# What CHP02436-containing protein asks of a small helical binder, one replacement at a time

Target, CHP02436-containing protein from Gemmatirosa kalamazoonensis (possibly one domain of it): MAEGDSFRDLRVWQEAQMLARDVNRVVRAFPPTHADLADQMRRAARSVHANIAEGNGKSSRRDYVRLLYDSRASLQEVESDVEALRDTDLATAADVAQMHTRARHVGVLLNALIRSLKPPPNS

Starting binder, a 68-residue minibinder: MDFEDEVDEAQDRLYKILEKIVYDGEPLTAEDIEIMESSLRVVEEYLEENPDDFDASEAIEQVREFAL

Predicted starting complex, target first:
Amino acid sequence: MAEGDSFRDLRVWQEAQMLARDVNRVVRAFPPTHADLADQMRRAARSVHANIAEGNGKSSRRDYVRLLYDSRASLQEVESDVEALRDTDLATAADVAQMHTRARHVGVLLNALIRSLKPPPNS
Amino acid sequence: MDFEDEVDEAQDRLYKILEKIVYDGEPLTAEDIEIMESSLRVVEEYLEENPDDFDASEAIEQVREFAL
């Protein structure tokens, strides 16, 4: 009953967890005037890996894919917020670049996973 | 196999190449590049008539970012 149940073996989940760690580290240093942005970014980054894990636990492929699309939407929110940081003093350029690169890698792996779960094309 | 099946398979080939770059960290071979270029032509042709297909557009964007 435990074989193949581990979302922890999914590289996309591992990378999404690392993304969330990077985001948490960066937003922890935000001043109180940007607490809402910090909370938003933290929640979006958590949703990326949480939706992957929840989807992996579904019994149907359709439900799994639905959750992966939710994960992709959260990832796009993270990407948008990370790009917005470029115009601020809230994070270093190195931290922004690191989060951006990892988010883009998660996006590739997430799309690859979604495609692996698509049913065969109809004739 | 109809054209939509061909477009679907082309996207699968593009994501195999992207995973090789992003996940495995391996360089592309000459054969990989040929596969990538032929698959891009198929997906780009599809997008001319289906410009609002997000998944196909995303595949092209990601290939442009990581492989080109």

The site lies mostly on target helices. One part is a stretch running from H100 through R104, H105, G107, V108, L109, N111 and A112 to R115, with K118 in the loop just beyond. R11, R72, Q76 and E79 come in from other helices. It is a mixed surface: V108, L109 and A112 are nonpolar, while several arginines bring positive charge.

The binder meets it with helix 1 and helix 3. On helix 1, D8 and D12 form salt bridges with target R115, and D8 also pairs with K118. Y15 hydrogen-bonds to N111 and rests against N111, A112 and R115. Q11 lies against R115, E19 against A112, V22 against H105 and V108, and Y23 against R11 and L109. On helix 3, F54 and D55 meet R72, Q62 meets V108 and N111, E65 pairs with R104, and F66 covers R104, H105 and V108.

The structures and the binding effects described here are all computed estimates, and no experiment has tested them.

Each step makes one replacement in the running best, which at first is the starting binder.

## Step 1: Y15Q

Replacing Y15 with glutamine, in the middle of helix 1, is predicted to impair binding severely, so Y15 stays. The tyrosine hydrogen-bonds to target N111 and lies against N111, A112 and R115. With Q15, the model finds no dependable placement at the interface. Glutamine is polar but has no aromatic ring, and the likely problem is that it cannot replace the tyrosine's bulk.

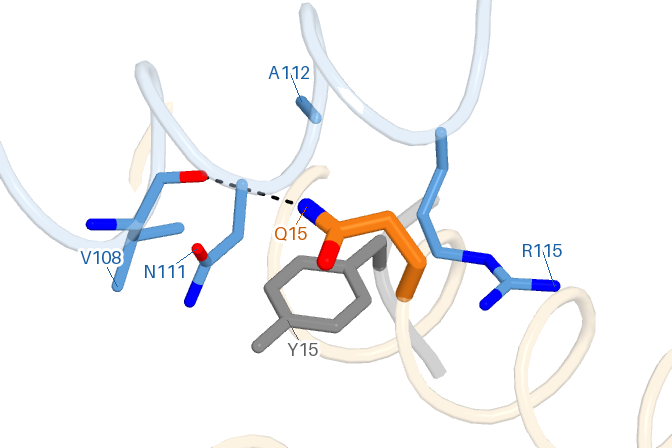
Close-up of Y15Q, with the old side chain gray, the new one orange and target residues V108, N111, A112 and R115 blue. Only one of the repeated predictions is pictured each time, with dashes for its possible hydrogen bonds; the discussion ignores those that don't recur across predictions.

## Step 2: E58S

E58 sits on helix 3, at the margin of target N111. Serine here scores level with the running best, and E58 is kept. Both side chains have only marginal contact with N111. Elsewhere in the model, binder L18 now reaches V108, and binder Y23 touches target Q14 and E15, but these additions bring no predicted gain. Little seems to depend on the glutamate's charge here.

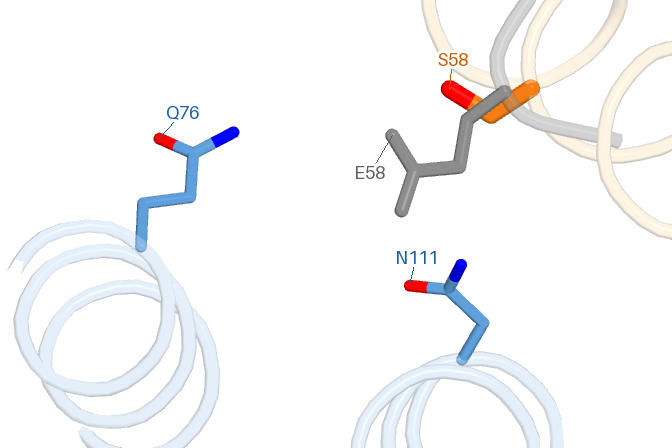
Close-up of E58S, with target residues Q76 and N111.

## Step 3: Q62R

This step puts arginine at position 62 of helix 3. It is expected to make no real difference, and Q62 remains. Q62 rests on target V108 and hydrogen-bonds to N111. R62 still covers V108 but loses that hydrogen bond and brings its positive charge near R104. Y15 also gains contact with V108, and Y23 a hydrogen bond to target Q14. Perhaps these gains and losses offset each other.

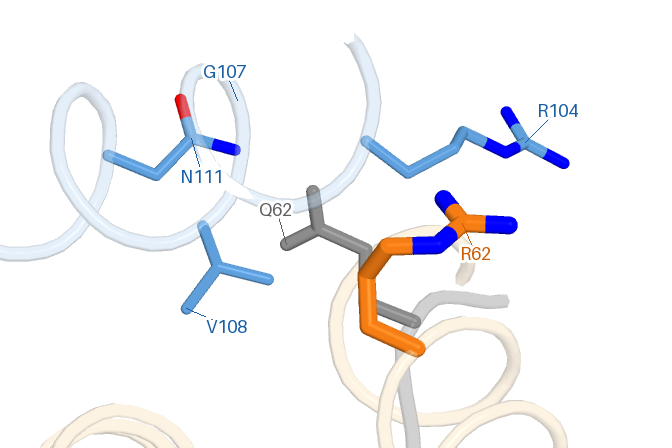
Close-up of Q62R, with target residues R104, G107, V108 and N111.

## Step 4: E61Q

E61, also on helix 3, becomes glutamine, which removes its negative charge. The predicted ranking does not move, and E61 stays. Glutamate and glutamine alike make only fringe contact with target R104. A charge held at that distance probably contributes little.

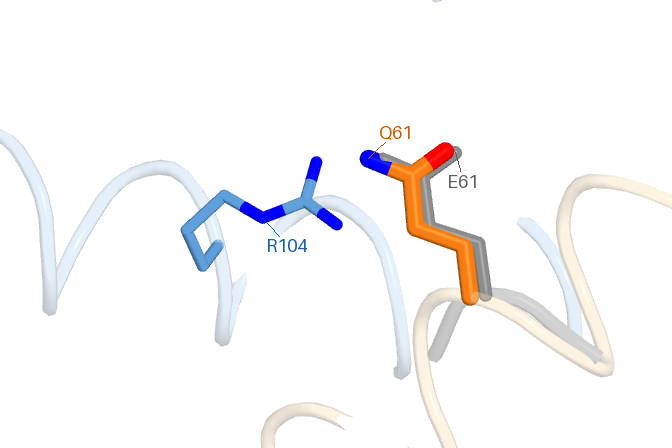
Close-up of E61Q, with target residue R104.

## Step 5: D5Y

Near the start of helix 1, D5 is replaced by tyrosine. The result is predicted to be on par with the running best, which keeps D5. The aspartate only grazes P121 and N122, near the target's C-terminal end, whereas Y5 settles against P121. The added aromatic contact is real in the model but earns no predicted gain, perhaps because it lies at the edge of the interface.

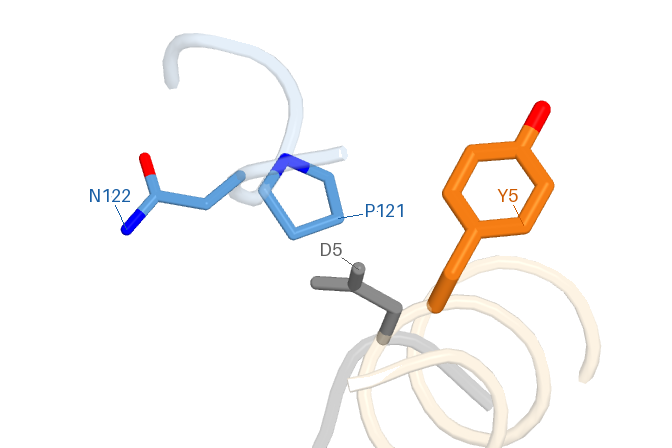
Close-up of D5Y, with target residues P121 and N122.

## Step 6: E65L

Leucine takes the place of E65 on helix 3. The variant ranks plainly lower, and E65 is retained. The glutamate both lies against target R104 and forms a salt bridge with it. L65 keeps the first contact and loses the second. A nonpolar side chain cannot answer the arginine's charge, which is the likeliest reason for the predicted loss.

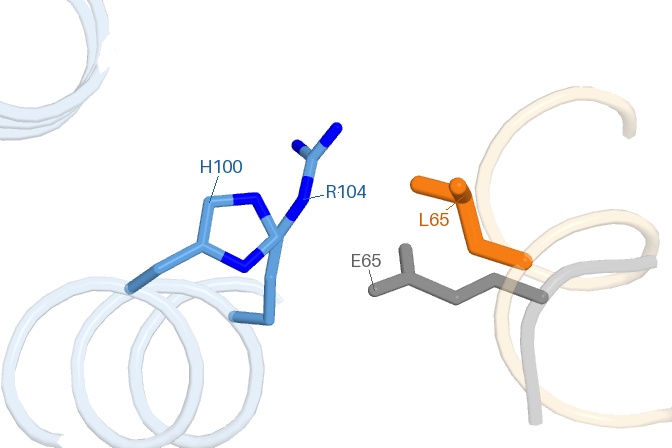
Close-up of E65L, with target residues H100 and R104.

## Step 7: Q62E

Position 62 comes up again, now with glutamate. This one is expected to hurt binding, and Q62 stays in place. E62 still touches target V108, but the hydrogen bond to N111 is gone. That loss may contribute, though Q62R loses the same bond without a predicted penalty. The contacts therefore do not fully explain the result.

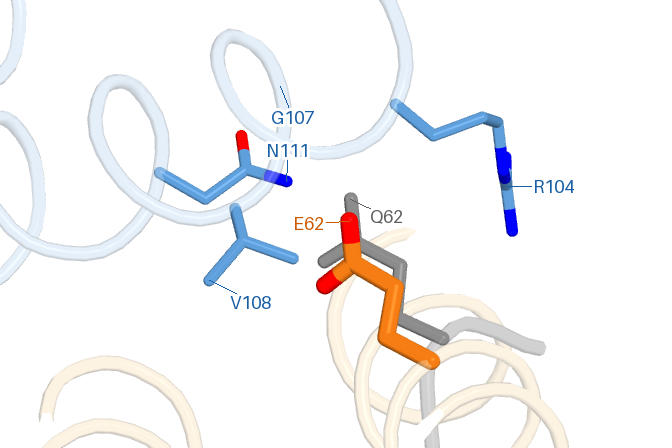
Close-up of Q62E, with target residues R104, G107, V108 and N111.

## Step 8: E65K

Here E65 becomes lysine, which reverses its charge. Binding is predicted to suffer clearly, and the glutamate is kept. K65 still lies against target R104, but the salt bridge is replaced by two positive charges close together. Repulsion is a natural explanation, and it agrees with E65L, where losing the negative charge also costs.

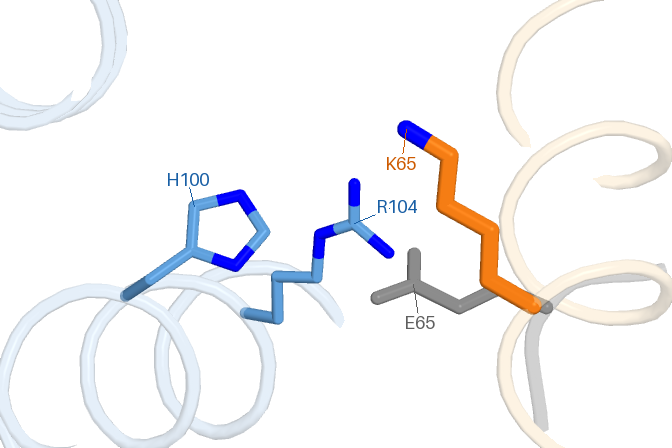
Close-up of E65K, with target residues H100 and R104.

## Step 9: Y15K

Lysine now replaces Y15 on helix 1. The variant scores far below the running best, so the tyrosine remains. As with glutamine, the model gives no trustworthy position for the new side chain against the target. Lysine is long and can hydrogen-bond, but it has no ring and adds positive charge where target R115 is already close. Either could plausibly count against it.

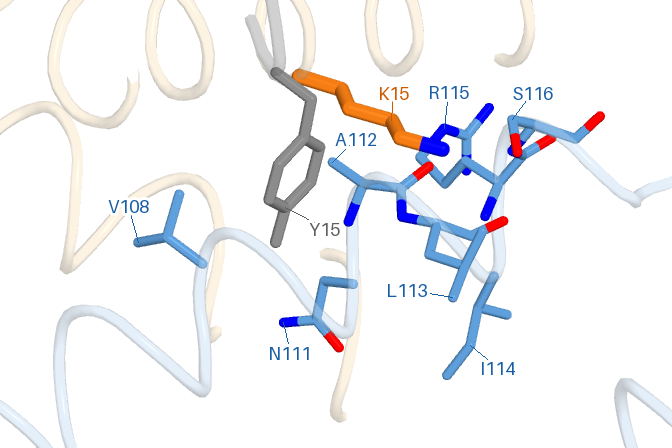
Close-up of Y15K, the variant laid onto the earlier design's pose, with target residues V108, N111, A112, L113, I114, R115 and S116.

## Step 10: Y23Q

Y23, towards the end of the helix 1 contact surface, becomes glutamine. It is predicted to improve binding, and Y23Q joins the running best. The listed contacts do not show why: both Y23 and Q23 lie against target R11 and L109. One possibility is that a smaller, polar side chain suits this mixed spot better than an aromatic ring.

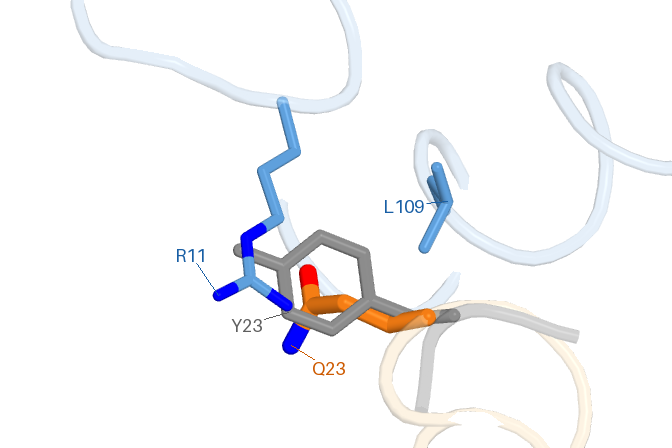
Close-up of Y23Q, with target residues R11 and L109.

## Step 11: E61S

Starting now from the binder with Q23, E61 is replaced by serine. The predicted outcome is unchanged, and E61 stays. The glutamate has no lasting contact with the target in this model, and S61 only brushes R104. With glutamine also neutral here, position 61 looks tolerant of small and polar side chains.

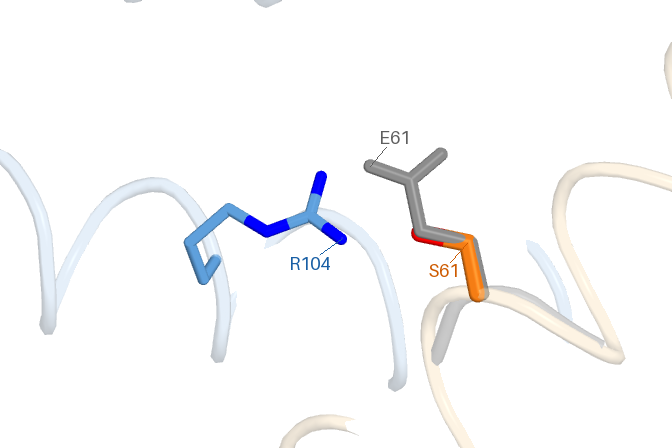
Close-up of E61S, with target residue R104.

## Step 12: Y15L

Leucine is the next side chain at position 15. A large predicted loss follows, and Y15 is kept. L15 still lies against target N111 and R115, but it gives up the contact with A112 and the hydrogen bond to N111. Leucine is nonpolar and reasonably bulky, so greasiness alone seems not to be enough. The position appears to need a ring and a polar group together.

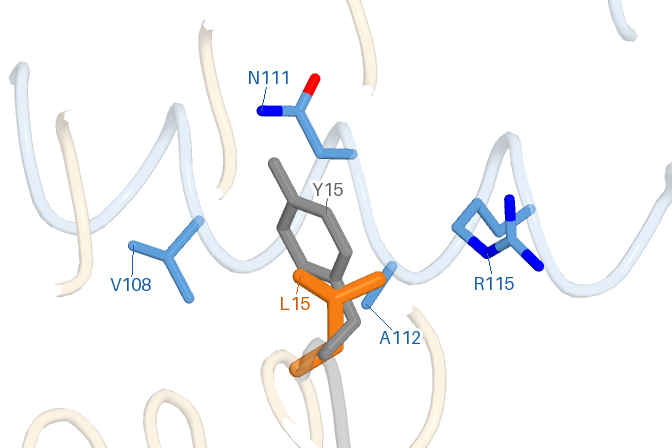
Close-up of Y15L, with target residues V108, N111, A112 and R115.

## Step 13: Q62L

Q62 on helix 3 becomes leucine. It ranks level with the running best, and Q62 is retained. L62 loses the hydrogen bond to target N111 but covers R104 as well as V108. Nearby, L18 reaches V108 and E65 hydrogen-bonds to H100. The broader nonpolar contact may make up for the lost hydrogen bond.

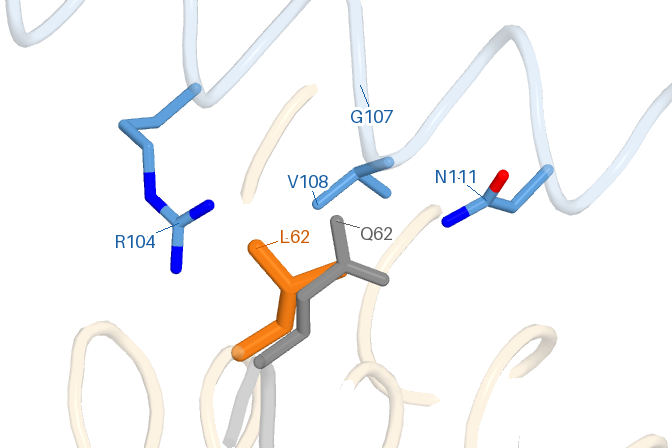
Close-up of Q62L, with target residues R104, G107, V108 and N111.

## Step 14: D55N

Asparagine replaces D55, at the beginning of the helix 3 contact surface. No meaningful change is predicted, and D55 stays. The aspartate's salt bridge with target R72 becomes a hydrogen bond to the same arginine. A polar partner for R72 seems to be sufficient here, with or without full charge.

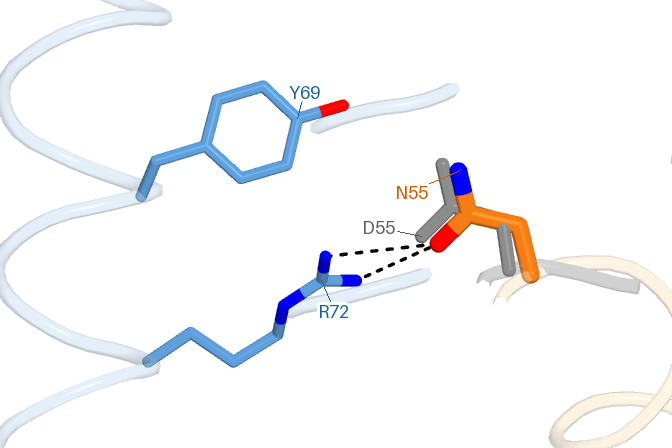
Close-up of D55N, with target residues Y69 and R72.

## Step 15: Q23F

Q23 gives way to phenylalanine. Binding is predicted to be much poorer, and Q23 is kept. F23 actually touches more of the target, adding H105 and V108 to R11 and L109, while neighboring V22 loses its contact with L109. The large ring may be crowding V22, a reminder that more contact is not always better.

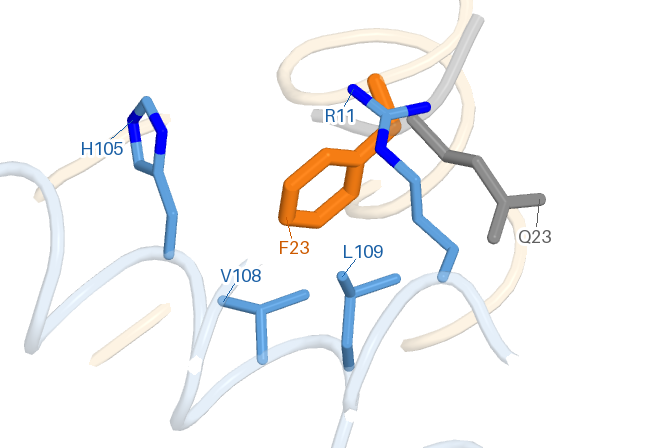
Close-up of Q23F, with target residues R11, H105, V108 and L109.

## Step 16: F66Y

Near the end of helix 3, F66 gains a hydroxyl by becoming tyrosine. This is expected to hurt, and F66 remains. Y66 keeps the contacts with target R104, H105 and V108, and its side chain adds a hydrogen bond to the backbone of H105. The contacts alone would not suggest a loss. Perhaps the polar hydroxyl is costly to bury.

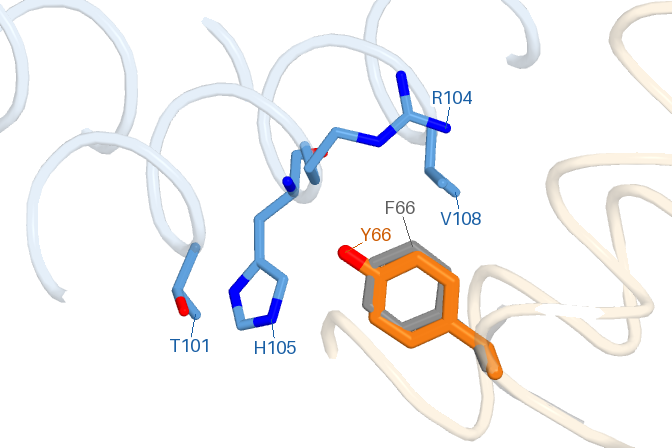
Close-up of F66Y, with target residues T101, R104, H105 and V108.

## Step 17: E58F

E58 is replaced by phenylalanine, a much larger and nonpolar side chain. The variant ranks far lower, and E58 is kept. F58 moves onto target G107 and V108, but its neighbors pay: Q62 loses its hydrogen bond to N111, E65 its packing against R104, and F66 its contact with V108. The bulky ring probably displaces them.

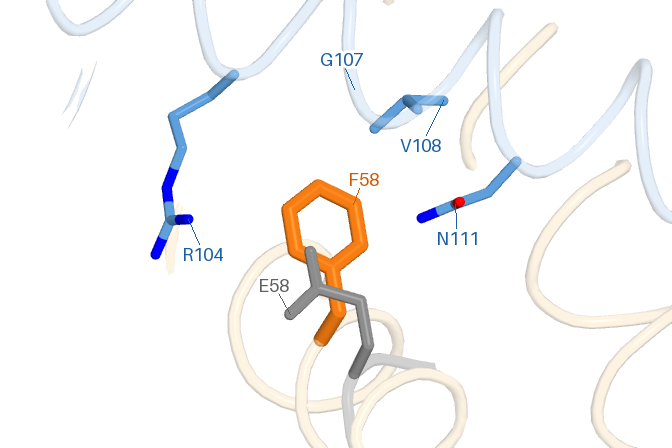
Close-up of E58F, with target residues R104, G107, V108 and N111.

## Step 18: F54Q

Glutamine replaces F54, at the beginning of helix 3's contact surface. The score holds steady, and F54 stays. The phenylalanine rests on target R72, while Q54 has no lasting contact with the target. Losing an aromatic contact without a predicted penalty suggests that this one contributes little.

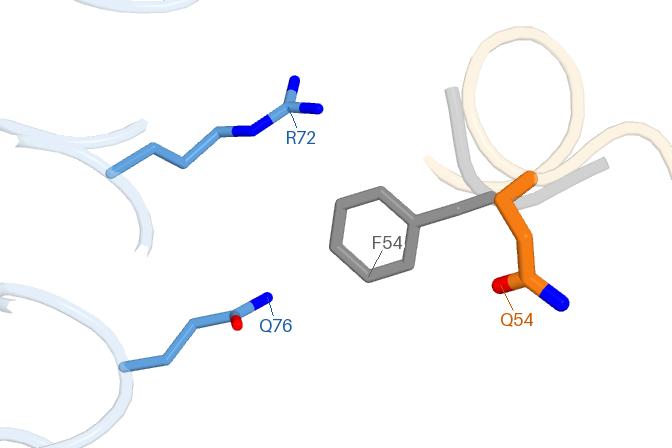
Close-up of F54Q, with target residues R72 and Q76.

## Step 19: Q62Y

Tyrosine is placed at position 62. It ranks higher than the running best, and Q62Y is carried forward. Q62 touches target V108 and hydrogen-bonds to N111. Y62 gives up that bond and spreads over R104, G107 and V108. The larger aromatic surface is a reasonable explanation for the predicted gain.

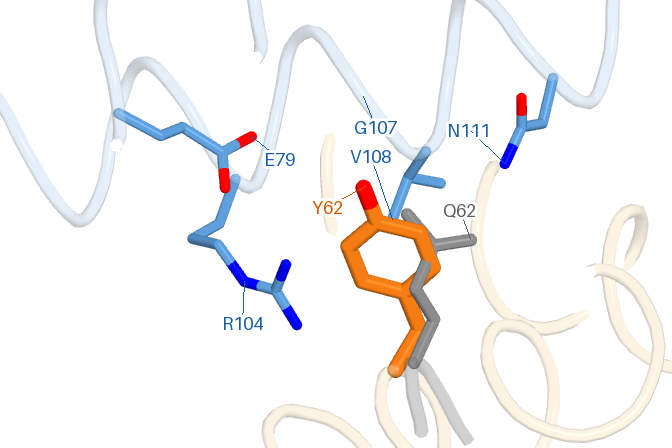
Close-up of Q62Y, with target residues E79, R104, G107, V108 and N111.

## The final design

The overall best is the starting binder with Y23Q and Q62Y, and it is predicted to bind far better than the start: MDFEDEVDEAQDRLYKILEKIVQDGEPLTAEDIEIMESSLRVVEEYLEENPDDFDASEAIEYVREFAL

In its model, D12 pairs with target K118 as well as R115, Y15 also reaches V108, and E58 hydrogen-bonds to N111.

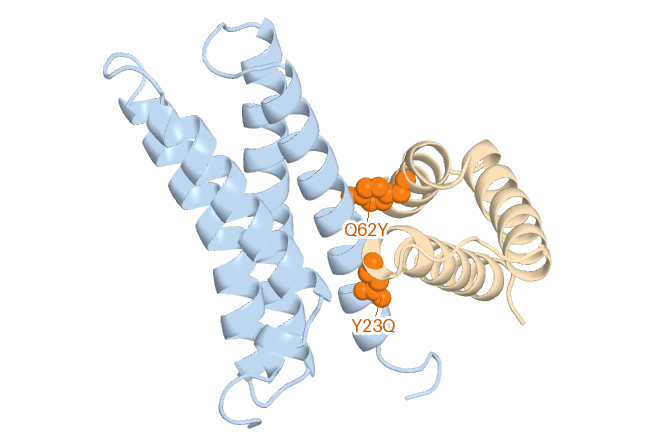
The whole final complex, with the target pale blue, the binder pale orange and the side chains that differ from the start shown as orange spheres.

## What this target wants from a binder

The predictions favor a tyrosine at position 15, facing target N111, A112 and R115. Glutamine, lysine and leucine all fare much worse there, so neither polarity nor bulk alone seems to do the job.

Opposite R104, they favor a negative charge at position 65, since both leucine and lysine lose ground. Beside it, F66 is best left without a hydroxyl. D8 and D12 also place negative charge near R115 and K118, which makes chemical sense, but no step tests them.

Position 62, over V108, is predicted to gain from a broad aromatic side chain. Arginine and leucine are neutral there, and glutamate is worse. Position 23, by R11 and L109, favors glutamine over tyrosine and especially over phenylalanine, though the contacts do not fully explain why.

Positions 5, 54, 55 and 61 look tolerant of the replacements tried. Position 58 accepts serine but not phenylalanine. The main thing to avoid is a large ring that disturbs its neighbors, even when it adds contacts of its own.